# Nanobody substitutions against a Streptomyces monooxygenase

The target is an antibiotic biosynthesis monooxygenase from Streptomyces, and the sequence used may be a single domain of the protein. The site is mostly helical, with a few loop residues, and mixes nonpolar side chains with charged ones.

Target sequence: MKVRDGCAEAFERTWRDAAAMTSDYPGALAQTMLRSPDDPLRYTITADWDSRENLAKYQLSEDRKALSATLDQLRESATKSLLDVVAHIGSSTASTTKGTVGT

Starting nanobody (VHH) sequence: EVQLVESGGGTVQPGGSLRLSCEVSGTSGSILSVGWDRQAPGKQRELVATIIGGSFTEYADSVKGRFAISRDKDKNTVYLEMNNLKPEDTAVYYCDVRALSRGRRGASHSWGQGTQVTVSS

The predicted pose of the binder on its target:
Amino acid sequence: MKVRDGCAEAFERTWRDAAAMTSDYPGALAQTMLRSPDDPLRYTITADWDSRENLAKYQLSEDRKALSATLDQLRESATKSLLDVVAHIGSSTASTTKGTVGT
Amino acid sequence: EVQLVESGGGTVQPGGSLRLSCEVSGTSGSILSVGWDRQAPGKQRELVATIIGGSFTEYADSVKGRFAISRDKDKNTVYLEMNNLKPEDTAVYYCDVRALSRGRRGASHSWGQGTQVTVSS
């Protein structure tokens, strides 16, 4: 997604408000907003759903319609992809040592 | 259900000022945007001013520098200060709200019944 100049704060707040509500929908697993370190107006949003059926029900909802219409006022462009999860590998929730490991 | 009550319309001479108010109640979830539309006789409804995400404001080109939108978070009230009014500003002005419903039945996009603004000598 490319956010309009001057709209980043409103875009993030709008998305955060909607994401909290979306997490109450059946089948919503996780949502993440990412921003490019090299372009502060370029965002990527991922959303994980337990099934295509539950995603489709949300996509037809009035909440999704309101969110899409509102975000469209704040962005220049967006692209969407539907992807199946082939693998997901997480780390422990215990404390991790942060650092860059060189080779 | 969302309820919108507009007030502050009236008749003024060119160059005059008015302040519109919209009281918003009955929202089930977060308000995503609040603003004002207008519809002049024989014309399509157009966006006048909006506050999006609580922080970004946008105005129609025809009103920039003359109109100011604001919101009182404590009262859930939206204001439109209209200055240097012109005859072309004559229209019915509608409060325009988008809000999350938390999956409940109800419109996500709501308008009030409107308030008349007339600018004439």
């Amino acid at each position: 997604m490319k956010v309009r100049d001057g709209c980043a704060e409103a875009f993030e707040r709008t998305w955060r408000d909607a994401a909290a509500m979306t997490s109450d929908y059946p089948g919503a697993l996780a949502q993440t907003m990412l921003r490019s370190p090299d372009d502060p107006l370029r965002y990527t949003i991922t959303a994980d759903w337990d099934s295509r059926e539950n995603l489709a029900k949300y996509q037809l909802s009035e909440d999704r319609k309101a969110l899409s219409a509102t975000l469209d006022q704040l962005r220049e462009s967006a692209t969407k992809s539907l992807l199946d999860v082939v693998a997901h590998i997480g780390s422990s929730t215990a404390s991790t040592t942060k650092g860059t490991v060189g080779t | 259900e969302v309820q919108l009550v507009e007030s502050g319309g009236g008749t003024v001479q060119p160059g005059g000022s008015l302040r519109l108010s919209c009281e918003v109640s009955g929202t089930s979830g977060s308000i995503l945007s609040v603003g004002w539309d207008r519809q002049a006789p024989g014309k399509q409804r157009e966006l006048v001013a909006t506050i999006i995400g609580g922080s970004f404001t946008e105005y129609a080109d025809s009103v920039k520098g003359r109109f100011a939108i604001s919101r009182d978070k404590d009262k859930n009230t939206v204001y439109l200060e209209m200055n240097n009014l012109k005859p072309e500003d004559t229209a019915v002005y509608y409060c325009d709200v988008r809000a999350l419903s938390r999956g409940r039945r109800g419109a996500s996009h709501s308008w009030g019944q409107g308030t008349q603004v007339t600018v004439s000598s």

Nothing here is tested at the bench: structures and effects on binding are all computed. Residues are numbered sequentially along each chain, not by an antibody scheme.

In the starting complex, the binder's CDR1 loop meets target Asp17, Ala66 and Thr70. CDR2 covers target Arg4, Cys7, Gln73 and Leu74, while CDR3 lies around target Ala18, Met21, Glu62 and Asp63. Each trial modifies the current lead, the best design so far, and every substitution is in the binder.

## Contacts across the three loops

Trial 1 changes Ser30 to Thr, Ser55 to Gly and Arg98 to Val. Ser30 rests against target Asp17, Ser55 grazes target Glu9 and Ala10, and Arg98 lies on target Ala69 while hydrogen bonding to Gln73. The variant ranks worse, so the starting design remains the current lead. No reliable complex emerges. Losing arginine's reach and polar tip may matter, but the substitutions cannot be separated.

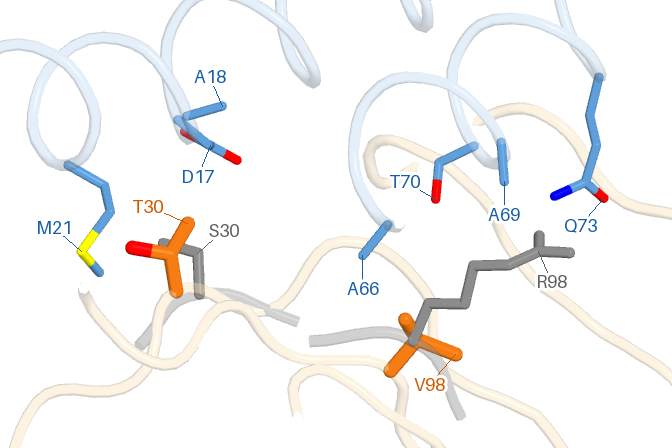
Arg98 to Val and Ser30 to Thr near target Asp17, Ala69 and Gln73, with old side chains gray, new ones orange and target residues blue. Throughout, dashed lines are the polar contacts of just the one model drawn; the text goes by what most predictions agree on, which may be fewer bonds.

Trial 2 changes Ser101 to Thr and Gly106 to Asp, both in CDR3. Ser101 hydrogen bonds to target Asp63 through its backbone and side chain, and Gly106 skims target Glu62. Predicted binding is far stronger, and this becomes the current lead. Thr101 keeps the bonds, and Asp106 stays peripheral. Binder Leu100 gains contact with target Asp17, as does binder Ser108 with target Ala66. Threonine's branching may steady the loop while preserving the hydroxyl, although neither substitution is tested alone.

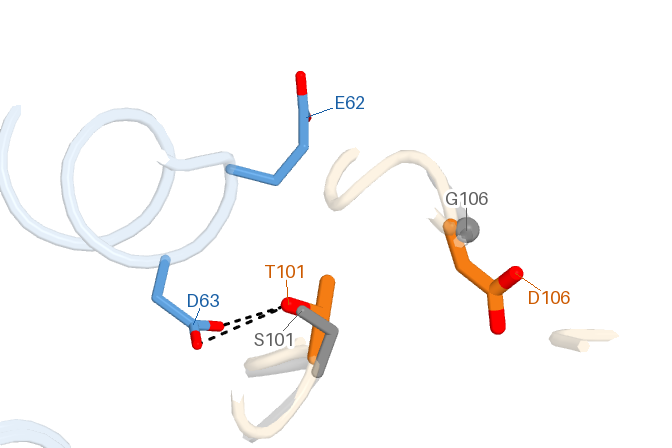
Ser101 to Thr and Gly106 to Asp beside target Glu62 and Asp63.

Trial 3 takes Gly53 to Ser, Phe56 to Tyr and Thr101 to Ser. In CDR2, Gly53 lightly meets target Ala10, Arg13 and Thr14, and Phe56 sits against target Arg4, Cys7 and Leu74. Thr101 bonds to target Asp63. The set is predicted to be strongly deleterious and is dropped. Ser53 adds hydrogen bonds to target Arg13 and Thr14, Tyr56 trades Arg4 for Ala10, and Ser101 keeps its bonds. However, binder Ser30, Arg98 and Leu100 each lose some packing, suggesting that the new bonds come at the expense of overall fit.

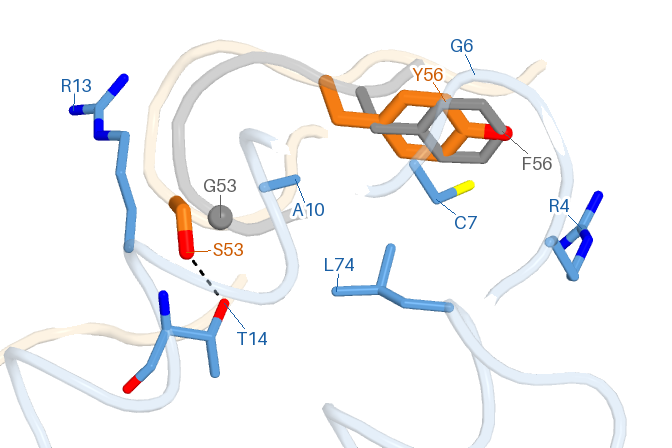
Phe56 to Tyr and Gly53 to Ser with target Arg4, Cys7, Ala10, Arg13 and Thr14.

Trial 4 combines Ser28 to His, Arg102 to Gly and Asp106 to Glu. Ser28, in CDR1, has no lasting target contact. Arg102 leans on target Met21 and bonds through its backbone to target Asp63, while Asp106 brushes target Glu62. The variant ranks better and becomes the current lead. Gly102 keeps the backbone bond without the Met21 contact, and His28 and Glu106 add no contacts. The packing gained in trial 2 disappears, and binder Lys73 again approaches the like-charged target Arg13. These contacts do not explain the gain, though glycine may allow an easier turn in the loop.

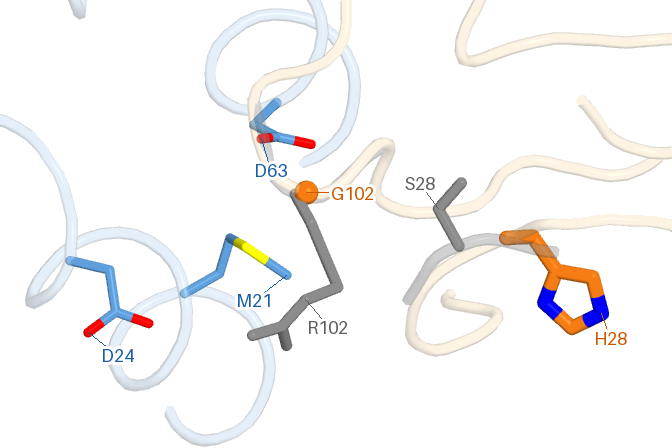
Arg102 to Gly and Ser28 to His with target Met21, Asp24 and Asp63.

## Positions facing the target helices

Trial 5 changes Leu32 to Ser, Gly53 to His and Gly102 to Glu. Leu32, in CDR1, nestles against target Thr14, Ala66 and Thr70. Gly53 lies near target Arg13, and the Gly102 backbone bonds to target Asp63. Predicted binding is much weaker, and the current lead stays. The binder cannot be placed with confidence. Lost nonpolar packing, crowding at position 53 and a negative charge near Asp63 are all plausible causes.

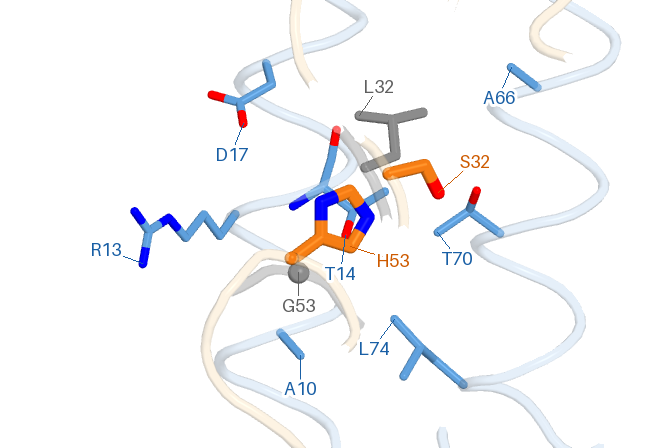
Gly53 to His and Leu32 to Ser, overlaid on the earlier pose, near target Arg13, Thr14, Ala66 and Thr70.

Trial 6 substitutes Ser30 to Asn, Thr50 to Ser and Ser108 to Asn. Ser30 contacts target Asp17, Thr50 in CDR2 just reaches target Gln73, and Ser108 in CDR3 hydrogen bonds to the backbone and side chain of target Glu62. This design ranks far worse and is set aside. Asn30 adds a bond to the Asp17 backbone, and Ser50 loses steady contact. Asn108 still touches Glu62 but bonds to target Asp63 instead, which suggests that the shorter serine better fits the geometry around Glu62.

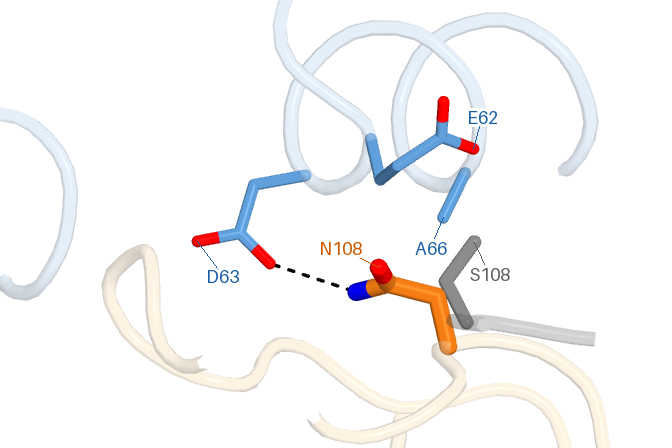
Ser108 to Asn beside target Glu62, Asp63 and Ala66.

Trial 7 pairs Gly103 to Phe with Ala107 to Tyr in CDR3. The Gly103 backbone bonds to target Asp63, and Ala107 grazes target Glu62. The pair is predicted to be very harmful and is not kept. There is no dependable structure to inspect, but the aromatic rings may be too bulky for a loop that approaches the helix with its backbone.

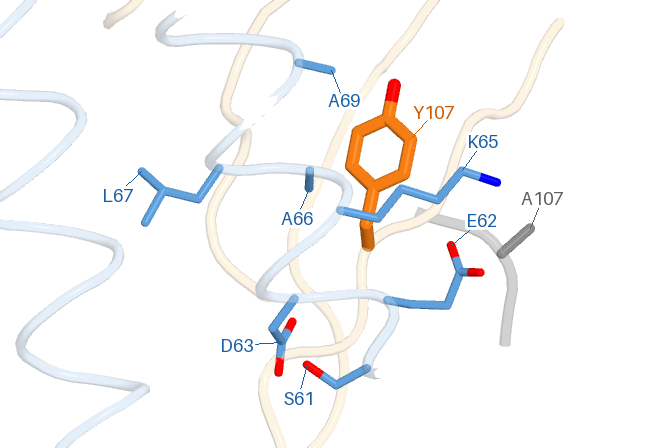
Ala107 to Tyr, overlaid on the earlier pose, near target Glu62, Lys65 and Ala66.

## CDR2 and its neighboring loops

Trial 8 changes Ile52 to Val and Gly53 to Tyr. Ile52 presses against target Gln73 and Leu74, while Gly53 skims target Ala10, Arg13 and Thr14. The variant ranks far worse, leaving the current lead in place. Its binding orientation is unresolved. Valine removes only one carbon, so a large ring so close to the target helix seems the likelier problem.

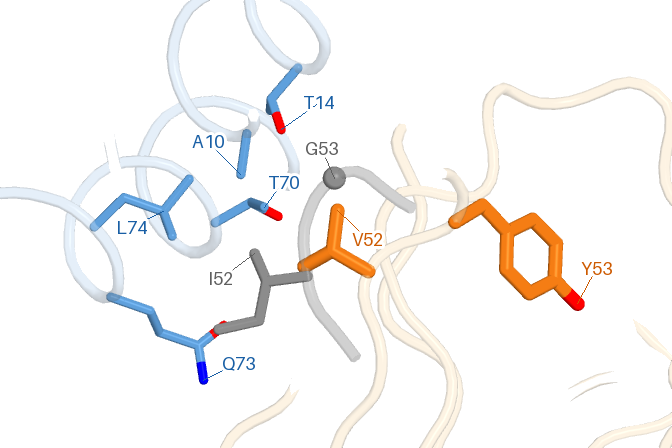
Gly53 to Tyr and Ile52 to Val, overlaid on the earlier pose, with target Ala10, Thr14, Gln73 and Leu74.

Trial 9 takes Gly53 to Ala, Phe56 to Ala and Glu106 to Gly. Phe56 covers target Arg4, Cys7 and Leu74, whereas Gly53 and Glu106 make only glancing contact, near target Arg13 and Glu62 respectively. Predicted binding is far weaker, and the set is discarded. No convincing complex results. Removing the ring probably leaves the nonpolar patch uncovered, and the methyl at position 53 may add to the cost.

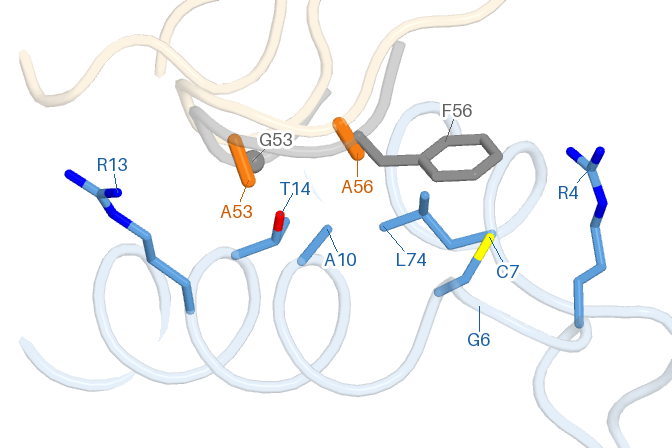
Gly53 to Ala and Phe56 to Ala, overlaid on the earlier pose, near target Arg4, Cys7, Arg13 and Leu74.

Trial 10 combines Ser30 to Thr and Phe56 to Leu. Ser30 touches target Asp17, and Phe56 lies on target Arg4, Cys7 and Leu74. The combination is predicted to be roughly neutral, and the current lead is unchanged. Thr30 still meets Asp17. Leu56 keeps Cys7 and picks up target Ala10 in place of Arg4 and Leu74. A sizable nonpolar side chain apparently serves here without being aromatic.

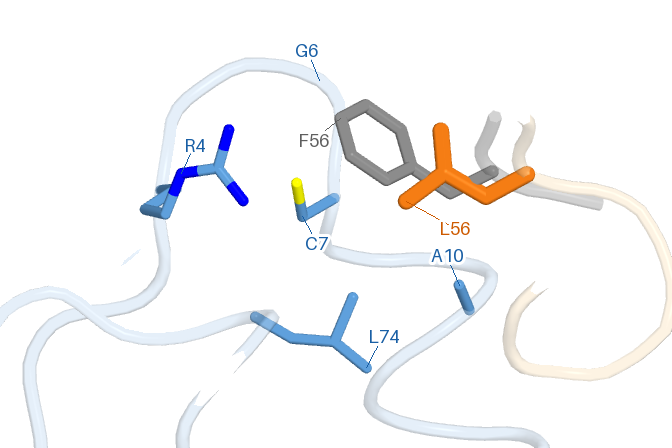
Phe56 to Leu among target Arg4, Cys7, Ala10 and Leu74.

Trial 11 changes Glu58 to Val, Ala99 to Leu and Gly103 to His. Glu58, in CDR2, forms a salt bridge with target Arg4. In CDR3, Ala99 brushes target Ala66 and Gly103 bonds to target Asp63. The result ranks much worse and is dropped. Val58 has no stable partner, Leu99 remains marginal, and the backbone bond at position 103 moves to target Tyr25. Binder Ser30 leaves target Asp17 and binder Phe56 leaves Arg4. Losing polar anchors on both loops is a likely explanation.

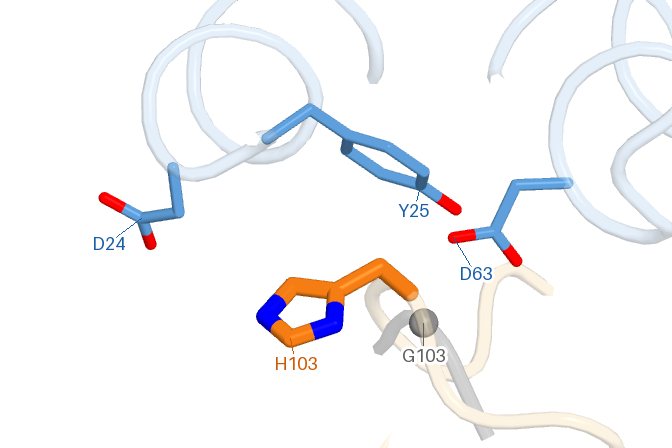
Gly103 to His with target Asp24, Tyr25 and Asp63.

## The surface from target Asp63 to Leu74

Trial 12 pairs Ile52 to Leu with Gly102 to Ile. Ile52 contacts target Gln73 and Leu74, and Gly102 offers its backbone to target Asp63. These substitutions are predicted to be highly deleterious, so neither is retained. The modelled placement is unreliable. A branched residue at 102 may restrict the CDR3 turn, or leucine's shape may fit poorly at 52.

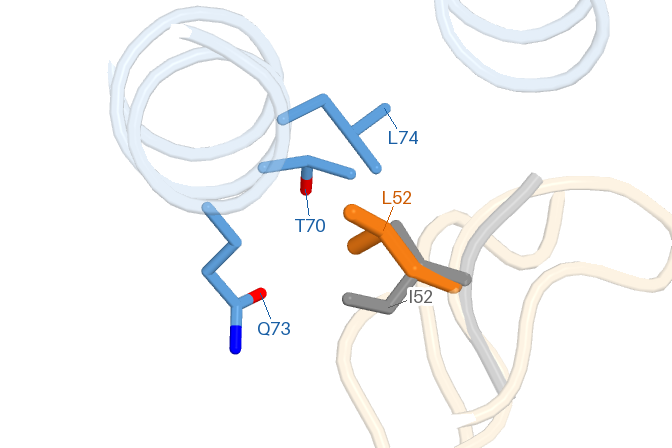
Ile52 to Leu, overlaid on the earlier pose, beside target Thr70, Gln73 and Leu74.

Trial 13 changes Leu32 to Gly and Arg98 to Lys. Leu32 fills the space by target Thr14, Ala66 and Thr70, and Arg98 rests on target Ala69. The current lead stands, as predicted binding is much weaker. No well-defined complex is found. Lysine preserves the charge, so stripping away the leucine side chain is the more obvious suspect, consistent with trial 5, but a need for arginine cannot be excluded.

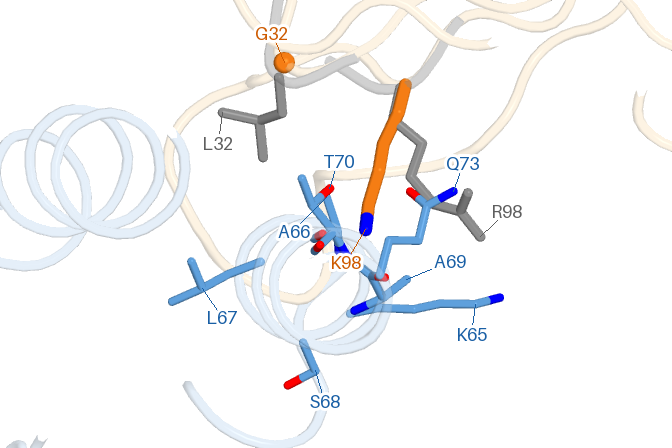
Arg98 to Lys and Leu32 to Gly, overlaid on the earlier pose, with target Ala66, Ala69 and Thr70.

## The target's N-terminal face and the CDR3 tip

Trial 14 combines Ser30 to Thr, Gly53 to Ala and Glu58 to Leu. Ser30 meets target Asp17, Gly53 skims the helix around target Arg13, and Glu58 pairs with target Arg4. The variant ranks worse and is not carried forward. Thr30 keeps its contact, Ala53 leans on Arg13, and Leu58 reaches target Gln73. Binder Phe56 exchanges Arg4 for target Ala10. Since Thr30 is tolerated in trial 10, the missing salt bridge or the added methyl at 53 more probably carries the cost.

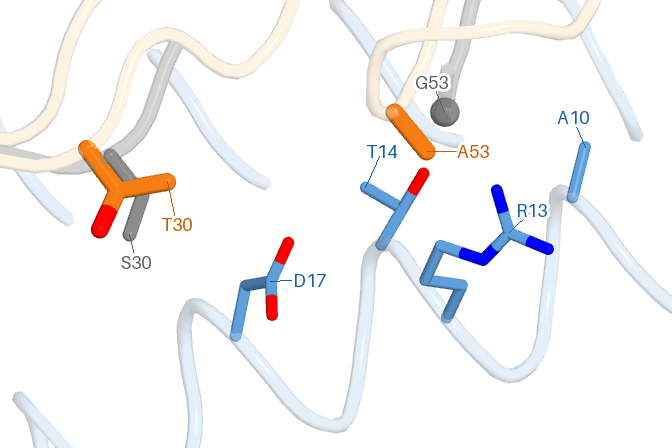
Gly53 to Ala and Ser30 to Thr beside target Ala10, Arg13, Thr14 and Asp17.

Trial 15 takes Ile52 to Val, Ser55 to Ala and Ala107 to Ser. Ile52 sits on target Gln73 and Leu74, Ser55 grazes target Glu9 and Ala10, and Ala107 just reaches target Glu62. The set is predicted to be harmless but offers no clear gain, so the current lead stays. Val52 holds the same partners, Ala55 settles against Glu9 and Ala10, and Ser107 stays peripheral. This tolerance of valine points further to Tyr53 as the problem in trial 8.

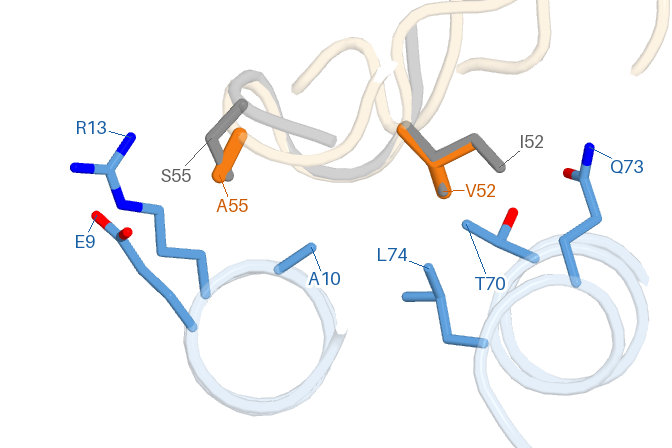
Ile52 to Val and Ser55 to Ala with target Glu9, Ala10, Gln73 and Leu74.

Trial 16 changes Phe56 to Tyr, Thr101 to Ser and Gly102 to Lys. Phe56 covers the patch around target Cys7, while Thr101 and Gly102 bond to target Asp63. Predicted binding is far weaker, and the variant is rejected. It yields no trustworthy structure. Tyr56 and Ser101 also occur together in trial 3, so either may be costly. Positive charge at 102 seems an insufficient explanation, because earlier leads form a modelled complex with arginine there.

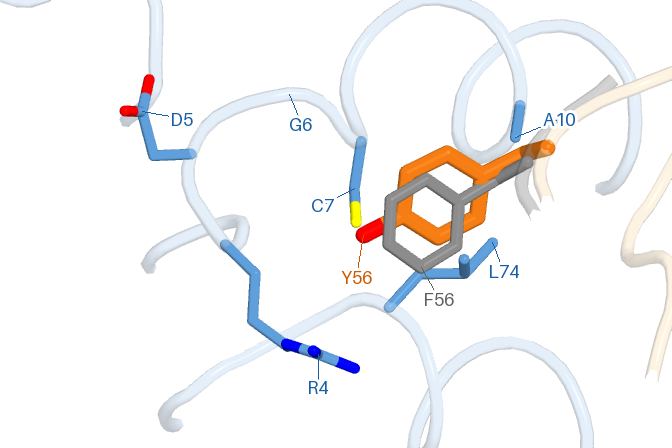
Phe56 to Tyr, overlaid on the earlier pose, near target Arg4, Cys7 and Leu74.

Trial 17 combines Thr50 to Arg, Gly54 to Ala and Glu58 to Gln, all in CDR2. Thr50 and Gly54 lightly touch target Gln73 and Arg13 respectively, and Glu58 bridges to target Arg4. Together they are predicted to be very harmful, and none is kept. Arg50 and Gln58 only brush Gln73, Ala54 has no steady partner, and binder Phe56 loses Arg4. Glutamine has glutamate's size without its charge, suggesting that the charge matters, though the other substitutions may contribute.

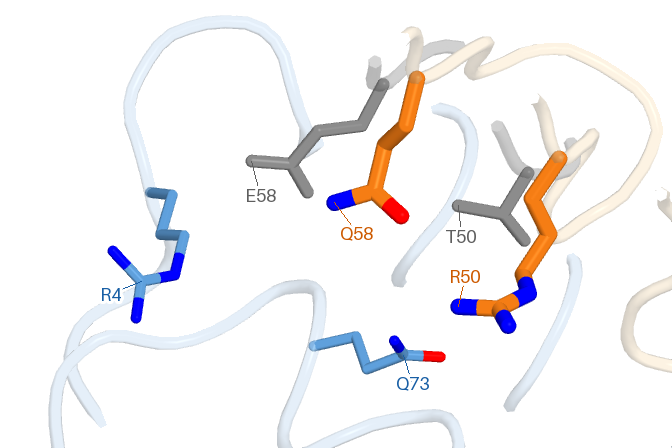
Glu58 to Gln and Thr50 to Arg with target Arg4 and Gln73.

Trial 18 takes Ser30 to Asn, Glu58 to Phe and Thr101 to Ser. The old residues engage target Asp17, Arg4 and Asp63 respectively. This variant ranks far worse and is discarded. Asn30 gains a hydrogen bond to Asp17, and Ser101 keeps its bonds. Phe58 finds no lasting contact, and binder Phe56 again leaves Arg4. The new bond apparently cannot offset losing the salt bridge, the threonine methyl or both.

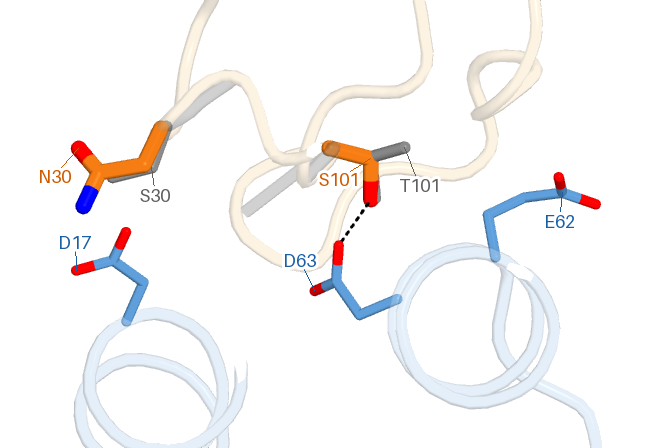
Thr101 to Ser and Ser30 to Asn with target Asp17, Glu62 and Asp63.

Trial 19 changes Ile52 to Thr and Gly103 to Ile. Ile52 lies against target Gln73 and Leu74, and the Gly103 backbone bonds to target Asp63. The pair is predicted to be strongly deleterious, and the current lead is retained. With no settled orientation, the cause is uncertain. Threonine brings a hydroxyl to a largely nonpolar contact, while isoleucine may distort the CDR3 turn.

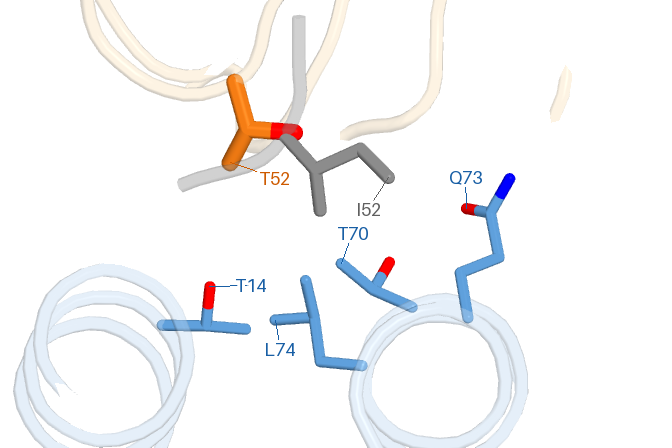
Ile52 to Thr, overlaid on the earlier pose, beside target Thr70, Gln73 and Leu74.

## The whole interface

The best design overall comes from trial 4. Relative to the start, it carries Ser28 to His, Ser101 to Thr, Arg102 to Gly and Gly106 to Glu. It ranks far better than the starting nanobody, and its interface is predicted with confidence.

Final sequence: EVQLVESGGGTVQPGGSLRLSCEVSGTHGSILSVGWDRQAPGKQRELVATIIGGSFTEYADSVKGRFAISRDKDKNTVYLEMNNLKPEDTAVYYCDVRALTGGRREASHSWGQGTQVTVSS

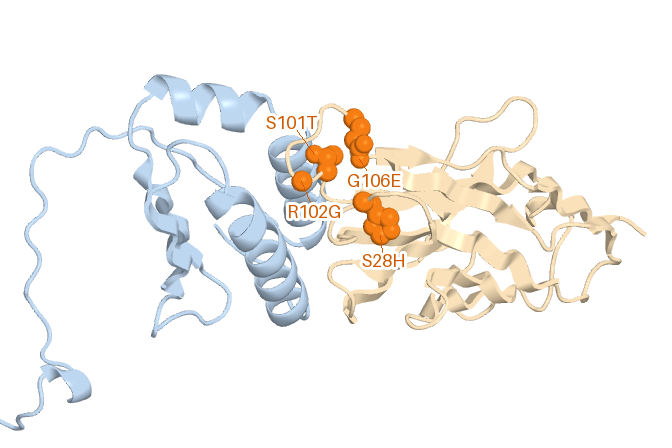
The final complex, with the target pale blue, the binder pale orange and side chains that differ from the start as orange spheres.

The predictions favor a CDR3 that meets the target's acidic Glu62 and Asp63 with backbone groups and small hydroxyl side chains. Binder Thr101, Gly102 and Gly103 bond to Asp63, and binder Ser108 bonds to Glu62. On CDR2, they favor Glu58 opposite target Arg4, as every variant lacking that salt bridge ranks worse.

Nonpolar packing supplies much of the rest. The favored binder keeps Leu32 against target Thr14, Ala66 and Thr70, Ile or Val at 52 against target Gln73 and Leu74, and Phe or Leu at 56 over target Cys7. It also retains Arg98 on target Ala69 and Leu100, which is never varied, on target Ala18 and Met21. Small changes at binder positions 30, 55 and 107 can be tolerated.

Because substitutions always come in groups, these preferences for single positions are inferences. The predictions argue against adding a side chain at binder position 53, 102 or 103, shrinking Leu32, cutting position 56 down to alanine, or removing the negative charge at 58. They give no reward for extra hydrogen bonds that arrive alongside lost packing or lost anchors on target Arg4 and Glu62.